User: The target is a CheW-like domain-containing protein from Eubacteriales.

Target sequence: MNSFENAVNATYLIVRCGKQRYGIPLKNVVHVIPVQKIRKAPELPAYVLGKTIHEGASVPVIDLRLRMNVEAAPFDDDTCIVILHVQGENAGLLVDSSEDIRELTKKDKGPEEVSGSGLILCNYLKEGVEIAVLDVKKAIEM

Starting nanobody, numbered sequentially: DVQLQESGGGLVQAGGSLRLSCAASGSLGRMLMNGWWRQAPGKEREFVARILQGKKIGLADSVKGRFTISIDSAENTLALQMNRLKPEDTAVYYCFAIQQDEYWGQGTQVTVSS

A model of the two together, with the target as the first chain:
Amino acid sequence: MNSFENAVNATYLIVRCGKQRYGIPLKNVVHVIPVQKIRKAPELPAYVLGKTIHEGASVPVIDLRLRMNVEAAPFDDDTCIVILHVQGENAGLLVDSSEDIRELTKKDKGPEEVSGSGLILCNYLKEGVEIAVLDVKKAIEM
Amino acid sequence: DVQLQESGGGLVQAGGSLRLSCAASGSLGRMLMNGWWRQAPGKEREFVARILQGKKIGLADSVKGRFTISIDSAENTLALQMNRLKPEDTAVYYCFAIQQDEYWGQGTQVTVSS
Repeated sequence: MNSFENAVNATYLIVRCGKQRYGIPLKNVVHVIPVQKIRKAPELPAYVLGKTIHEGASVPVIDLRLRMNVEAAPFDDDTCIVILHVQGENAGLLVDSSEDIRELTKKDKGPEEVSGSGLILCNYLKEGVEIAVLDVKKAIEM
Repeated sequence: DVQLQESGGGLVQAGGSLRLSCAASGSLGRMLMNGWWRQAPGKEREFVARILQGKKIGLADSVKGRFTISIDSAENTLALQMNRLKPEDTAVYYCFAIQQDEYWGQGTQVTVSS
């Protein structure tokens, strides 16, 4: 097998916040880690929990549940931080769980509702599950 | 860079068992996903089993209850235990790992005779 099969389809890490599933482009995912110590940074927006140390560097941690105005239940064993690399910058997205890696194609596209959303690029409906593809650059903006 | 090499393929009678192993040159425990795919002659590649973040197991419906996937961290190997094999399981089986890049083995042939 080789990488040309991925050039036909886009591949996403599927995460969950509340009842909503999001697709994060796999090319931007560096690592997925359990919740660890986060040093609060009150000078940053409310959806930024603070900063954490990942591989010797301080990275901001954005709570995606707060960023998207969805329910922010207490952390549990599934809660994790998705470490992203976007345009030379690292940041963490805190999510309720990481659930799968999936290829999504044009035939999986759901109704077009992205025109009113600043953080969602498009929506998919696959096997009865709605997946909202995240604009990761905008999601990690502070 | 991670290199993957499968072993354990072969010929087995229907109803039998086979264990595939995949040795890796890099840490499988640090991969985002580890898994197995297969391809039968004249058919598209199909998903068999995977482990997400070393803990969340997914299996194809066609193998659920018969196949088990695991990682041996001490030996740094990915295993696929295949029980109650059927002729439909005949295929080349590929070991696979993902971080940001995809890493693939060369495949190992499994043939299930009636």

Advisor: All structures and binding effects discussed here come from computation, and none is an experimental measurement.

User: What does G29L do in the binder's CDR1?

Advisor: Predicted affinity is essentially unchanged. Neither glycine nor leucine makes a lasting contact with the target. Binder I98 gains a contact with target L26, without evident benefit, so the starting design remains the parent, the design each candidate is built on and compared with.

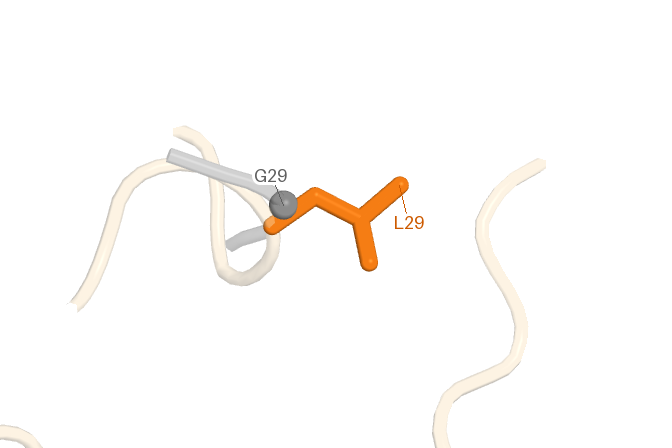
G29L, with no target residue near enough to draw; close-ups show the old side chain in gray, the new in orange and target residues in blue. In every panel, a dashed line is a polar contact in that particular model; the discussion ignores those that don't recur across predictions.

User: What about L32P, in the same loop?

Advisor: This candidate is predicted to bind much worse. The leucine rests against a hydrophobic patch formed by target V29, V32 and I101, and with proline the complex cannot be modelled reliably. Proline has less reach and restricts the backbone, either of which could disturb that fit.

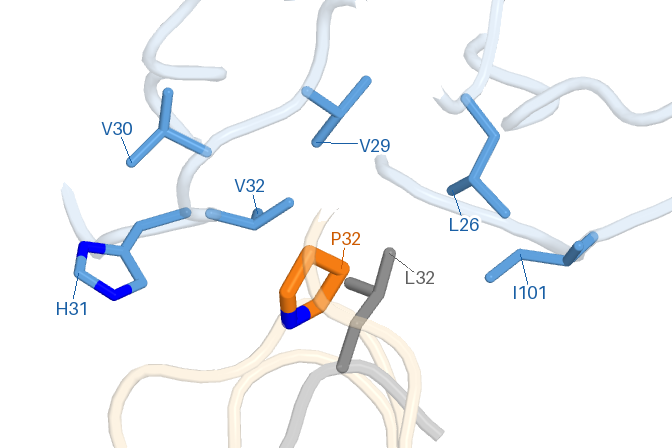
L32P with target L26, V29, V30, H31, V32 and I101.

User: How does K56H fare in CDR2?

Advisor: The calculation strongly disfavors it. The lysine donates a hydrogen bond to the backbone of target S98, while the histidine candidate has no dependable placement. A shorter, mostly uncharged side chain may be a poor substitute beside this acidic stretch of the target.

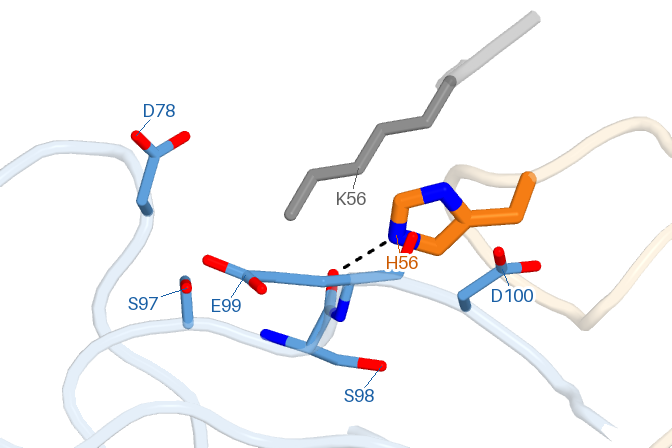
K56H with target D78, S97, S98, E99 and D100.

User: And L52R, also in CDR2?

Advisor: Predicted affinity decreases sharply. The leucine lies along the target strand from S98 to I101, and arginine yields no trustworthy model of the complex. Although target E99 and D100 are acidic, a compact nonpolar fit probably matters more here than an opposite charge.

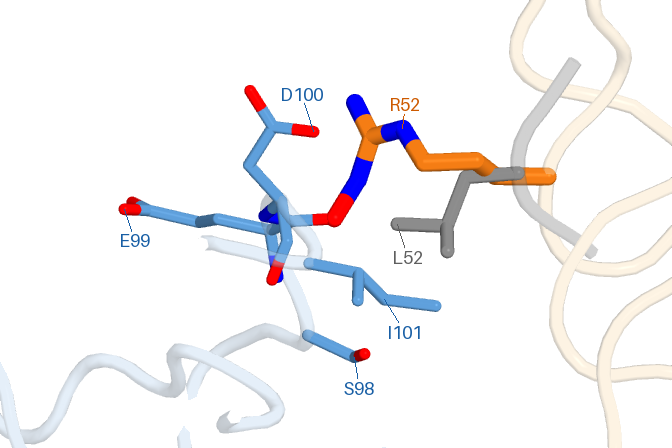
L52R with target S98, E99, D100 and I101.

User: What happens with M33W in CDR1?

Advisor: It is predicted to bind far worse. The flexible methionine touches target I101, but with tryptophan the nanobody finds no convincing position. The large, rigid ring may simply not fit.

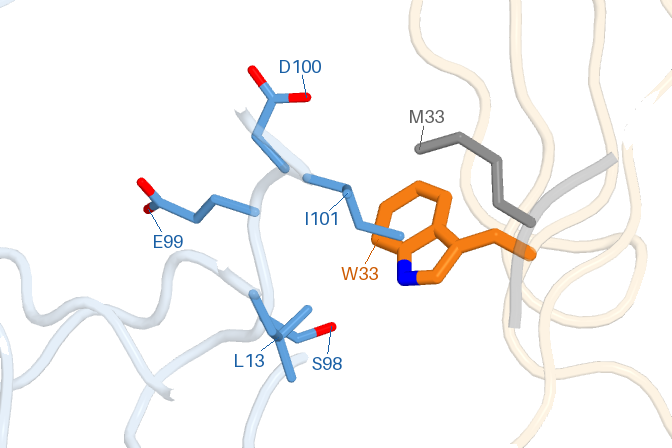
M33W with target L13, S98, E99, D100 and I101.

User: What does Q53A do in CDR2?

Advisor: Predicted affinity increases greatly. Alanine keeps the contact that glutamine makes with target V32, and CDR1 gains several more. The backbone of binder G29 hydrogen-bonds to target H31, while binder R30 leans against H31 and hydrogen-bonds to the backbone of target V30. A methyl group suits a valine neighbor, and removing the longer polar side chain plausibly lets CDR1 settle closer. This candidate becomes the parent.

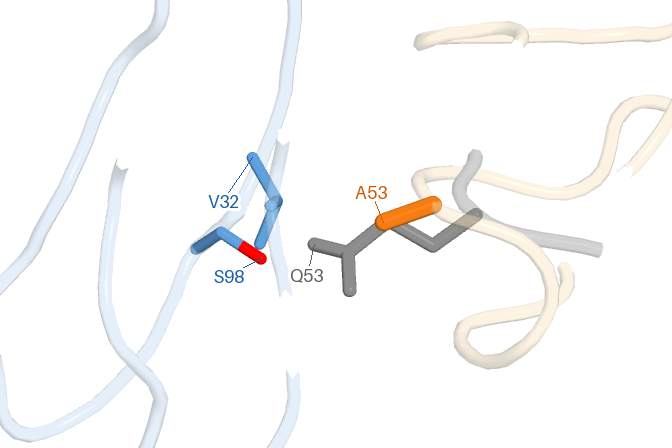
Q53A with target V32 and S98.

User: How does Q99T in CDR3 compare with that parent?

Advisor: The calculation rates them about equally. The glutamine only grazes target V30 in this model, and threonine grazes target L26 instead. Binder I98 also loses its contact with target I101, at no apparent cost. The change is not kept.

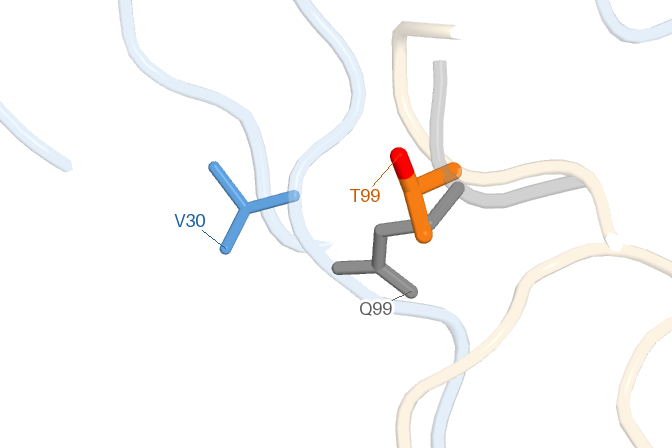
Q99T with target V30.

User: What about G29L with A53 in place?

Advisor: Predicted affinity stays about level. Glycine and leucine both hydrogen-bond to target H31 through the binder's backbone, which needs no particular side chain. The parent keeps its glycine.

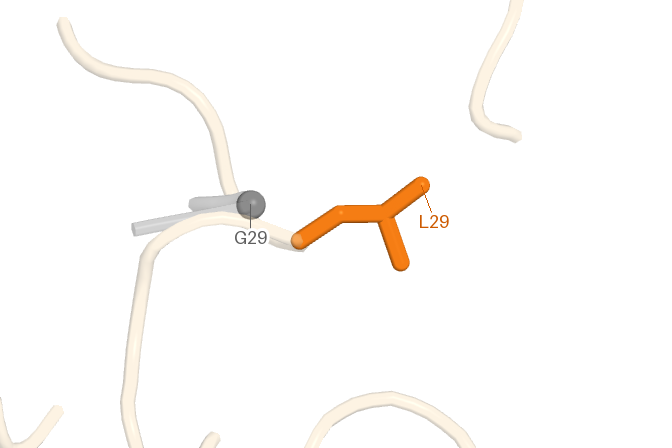
G29L, with no target residue close enough to show.

User: What is the effect of G54A in CDR2?

Advisor: It is heavily disfavored by the calculation. Glycine has no stable target contact, whereas alanine reaches target C80. However, binder G29 loses its hydrogen bond to target H31, binder R30 loses its bond to target V30, and binder L52 leaves target S98. The added methyl seems to shift the nanobody, perhaps through crowding or because the loop needs glycine's flexibility.

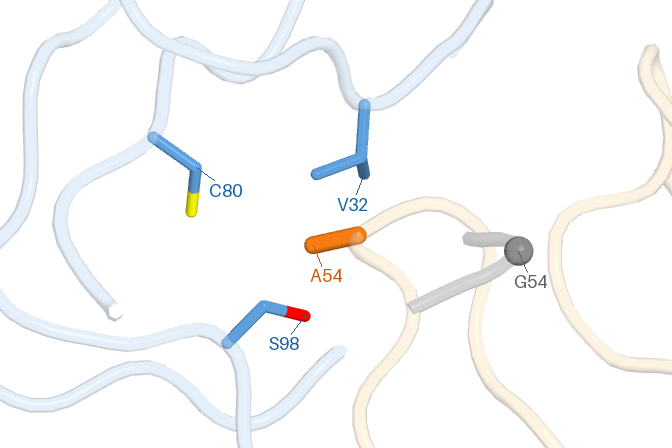
G54A with target V32, C80 and S98, the old binder overlaid on the new pose.

User: And G58K, further along CDR2?

Advisor: This one is predicted to bind better. Glycine makes no persistent contact, while lysine just reaches target D100. Attraction between opposite charges is a reasonable explanation, though the contact is too light to establish it. The parent now carries both Q53A and G58K.

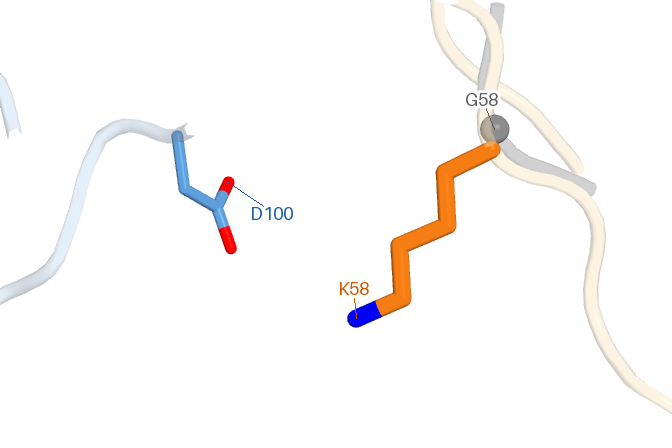
G58K with target D100.

User: What does Q99T do in this background?

Advisor: Predicted affinity hardly moves. Here the glutamine hydrogen-bonds to the backbone of target V30, and threonine trades that for a faint touch on target L26. Binder I98 again parts from target I101. Those contacts appear dispensable, but nothing is gained, so the parent stands.

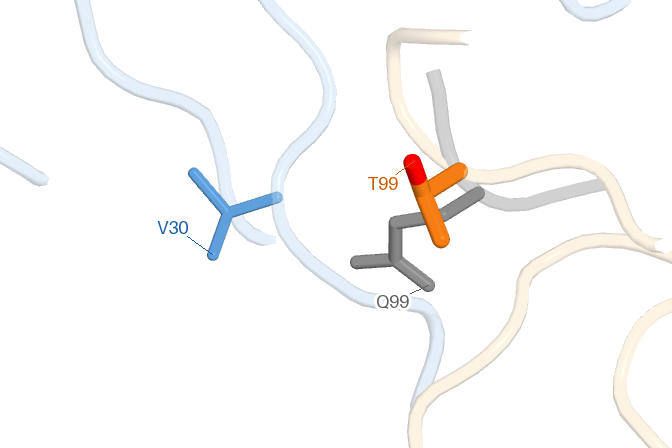
Q99T beside target V30.

User: How does L52F fare?

Advisor: It is predicted to bind much worse. Phenylalanine keeps leucine's contacts with target S98 through I101 and adds target L13. Binder L32 also gains target V32, and binder K56 bonds to the backbone of target S98. But binder G29 and R30 lose their hydrogen bonds to target H31 and V30, respectively, and binder L32 leaves H31. The ring apparently displaces CDR1. Together with the arginine result, this suggests little room for anything larger than leucine.

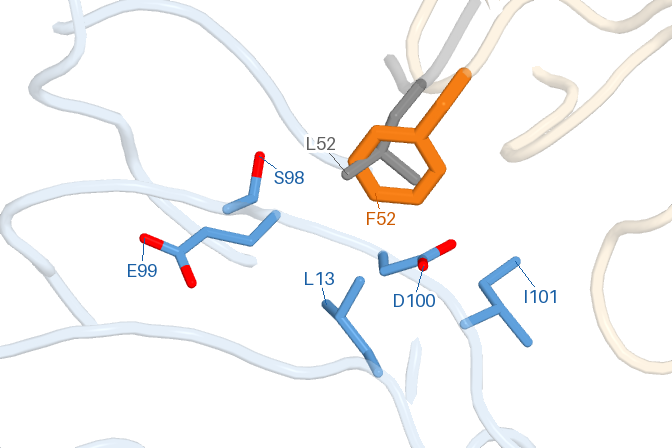
L52F with target L13, S98, E99, D100 and I101.

User: What about G29L alongside both A53 and K58?

Advisor: The calculation shows no real preference. The backbone hydrogen bond to target H31 fades to a slight touch, while binder R30 gains close contact with target V30. Leucine is tolerated in all three backgrounds without helping, and glycine stays.

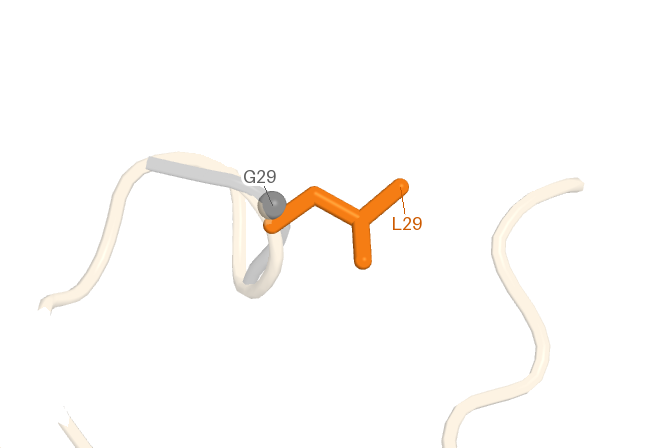
G29L, with no target residue within drawing range.

User: What happens with M33E?

Advisor: Predicted affinity is about the same. Methionine's contact with target I101 gives way to a glutamate close to the like-charged target D100. That should be unfavorable, and the contacts do not explain the tolerance. Given the tryptophan result, bulk may matter more here than polarity. The parent retains methionine.

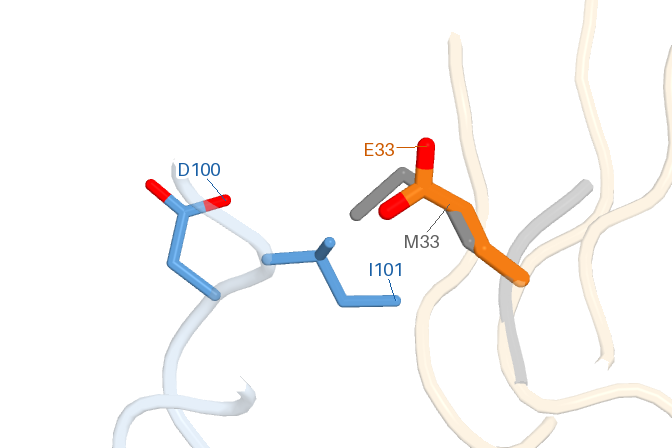
M33E with target D100 and I101.

User: And L32I?

Advisor: It is predicted to bind about as well as the parent. Leucine now touches target L26, V29 and H31. Isoleucine keeps V29 and H31 and exchanges L26 for V32 and I101. This largely hydrophobic patch seems to accept either isomer, and the change is not carried forward.

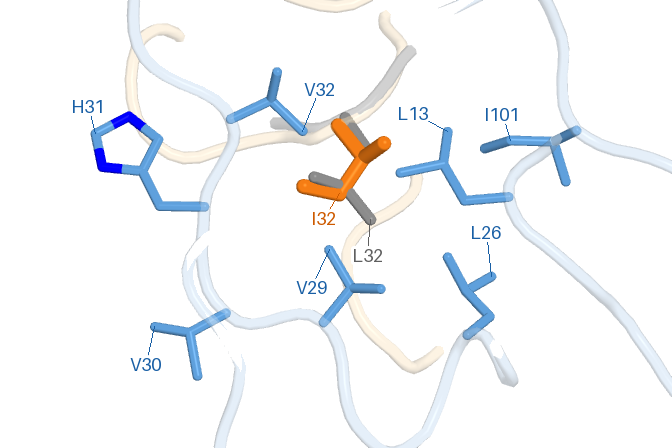
L32I with target L13, L26, V29, V30, H31, V32 and I101.

User: What about L32F?

Advisor: Predicted affinity decreases steeply. Where leucine fits against target L26, V29 and H31, phenylalanine leaves the binding arrangement uncertain. Considering proline and isoleucine too, the site seems to need a medium-sized, branched aliphatic side chain, with hydrophobicity alone insufficient.

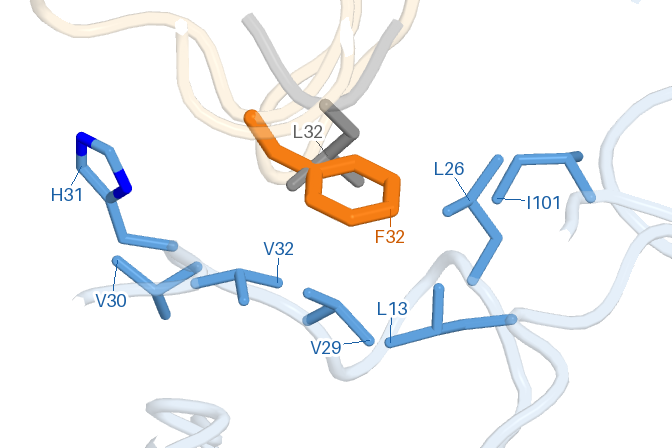
L32F with target L13, L26, V29, V30, H31, V32 and I101.

User: What does R30E do in CDR1?

Advisor: The calculation disfavors it. Arginine forms a salt bridge with target E55, hydrogen-bonds to the backbone of target V30 and lies against target H31. Glutamate only brushes H31, and binder G29 loses its hydrogen bond to that residue. Reversing the charge removes the salt bridge and probably adds repulsion from E55, so arginine stays.

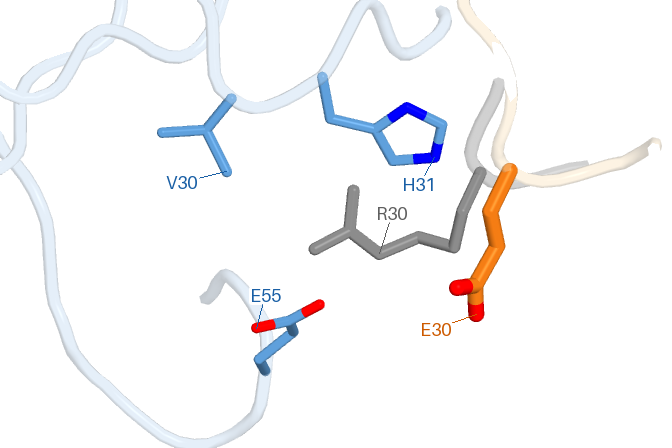
R30E with target V30, H31 and E55.

User: Which design comes out best overall?

Advisor: The one carrying Q53A and G58K. It is predicted to bind much better than the starting nanobody, and its interface is modelled with confidence.

Final sequence: DVQLQESGGGLVQAGGSLRLSCAASGSLGRMLMNGWWRQAPGKEREFVARILAGKKIKLADSVKGRFTISIDSAENTLALQMNRLKPEDTAVYYCFAIQQDEYWGQGTQVTVSS

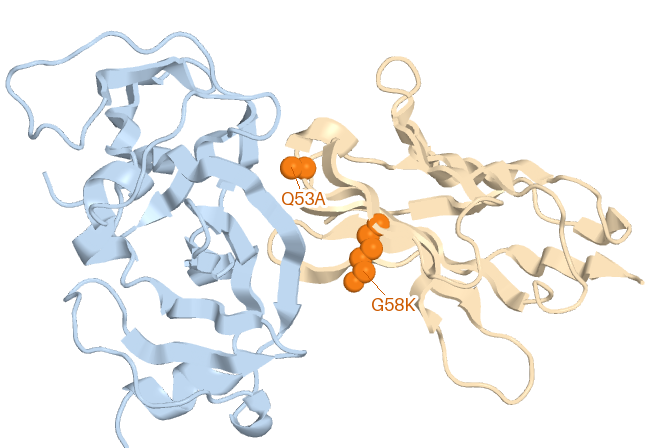
The whole final complex, with the target in pale blue, the binder in pale orange and the side chains that differ from the start as orange spheres.

User: What does this target want from a binder?

Advisor: The predictions favor a close nonpolar fit against target V29 to V32 and S98 to I101, flanked by positive charges. On the binder, that means leucine or isoleucine at 32, leucine at 52, a small alanine at 53 and glycine at 54.

Among the binder's charged residues, the calculation favors R30 facing target E55, K58 near target D100, and K56, which in the final model pairs with target D78 and hydrogen-bonds to target S97. Binder R50 pairs with target D100, K55 bonds to the backbone of target D77, and Q100 bonds to the backbone of target K27 and V29, though these three are untested. Binder positions 29 and 99 tolerate the changes tried, and 33 accepts glutamate.

The predictions argue against aromatic bulk at binder positions 32, 33 and 52, proline at 32, arginine at 52, histidine at 56 and a negative charge at 30. They also disfavor even an added methyl at 54, where, as with L52F, a new contact comes at the expense of CDR1's hydrogen bonds to target V30 and H31.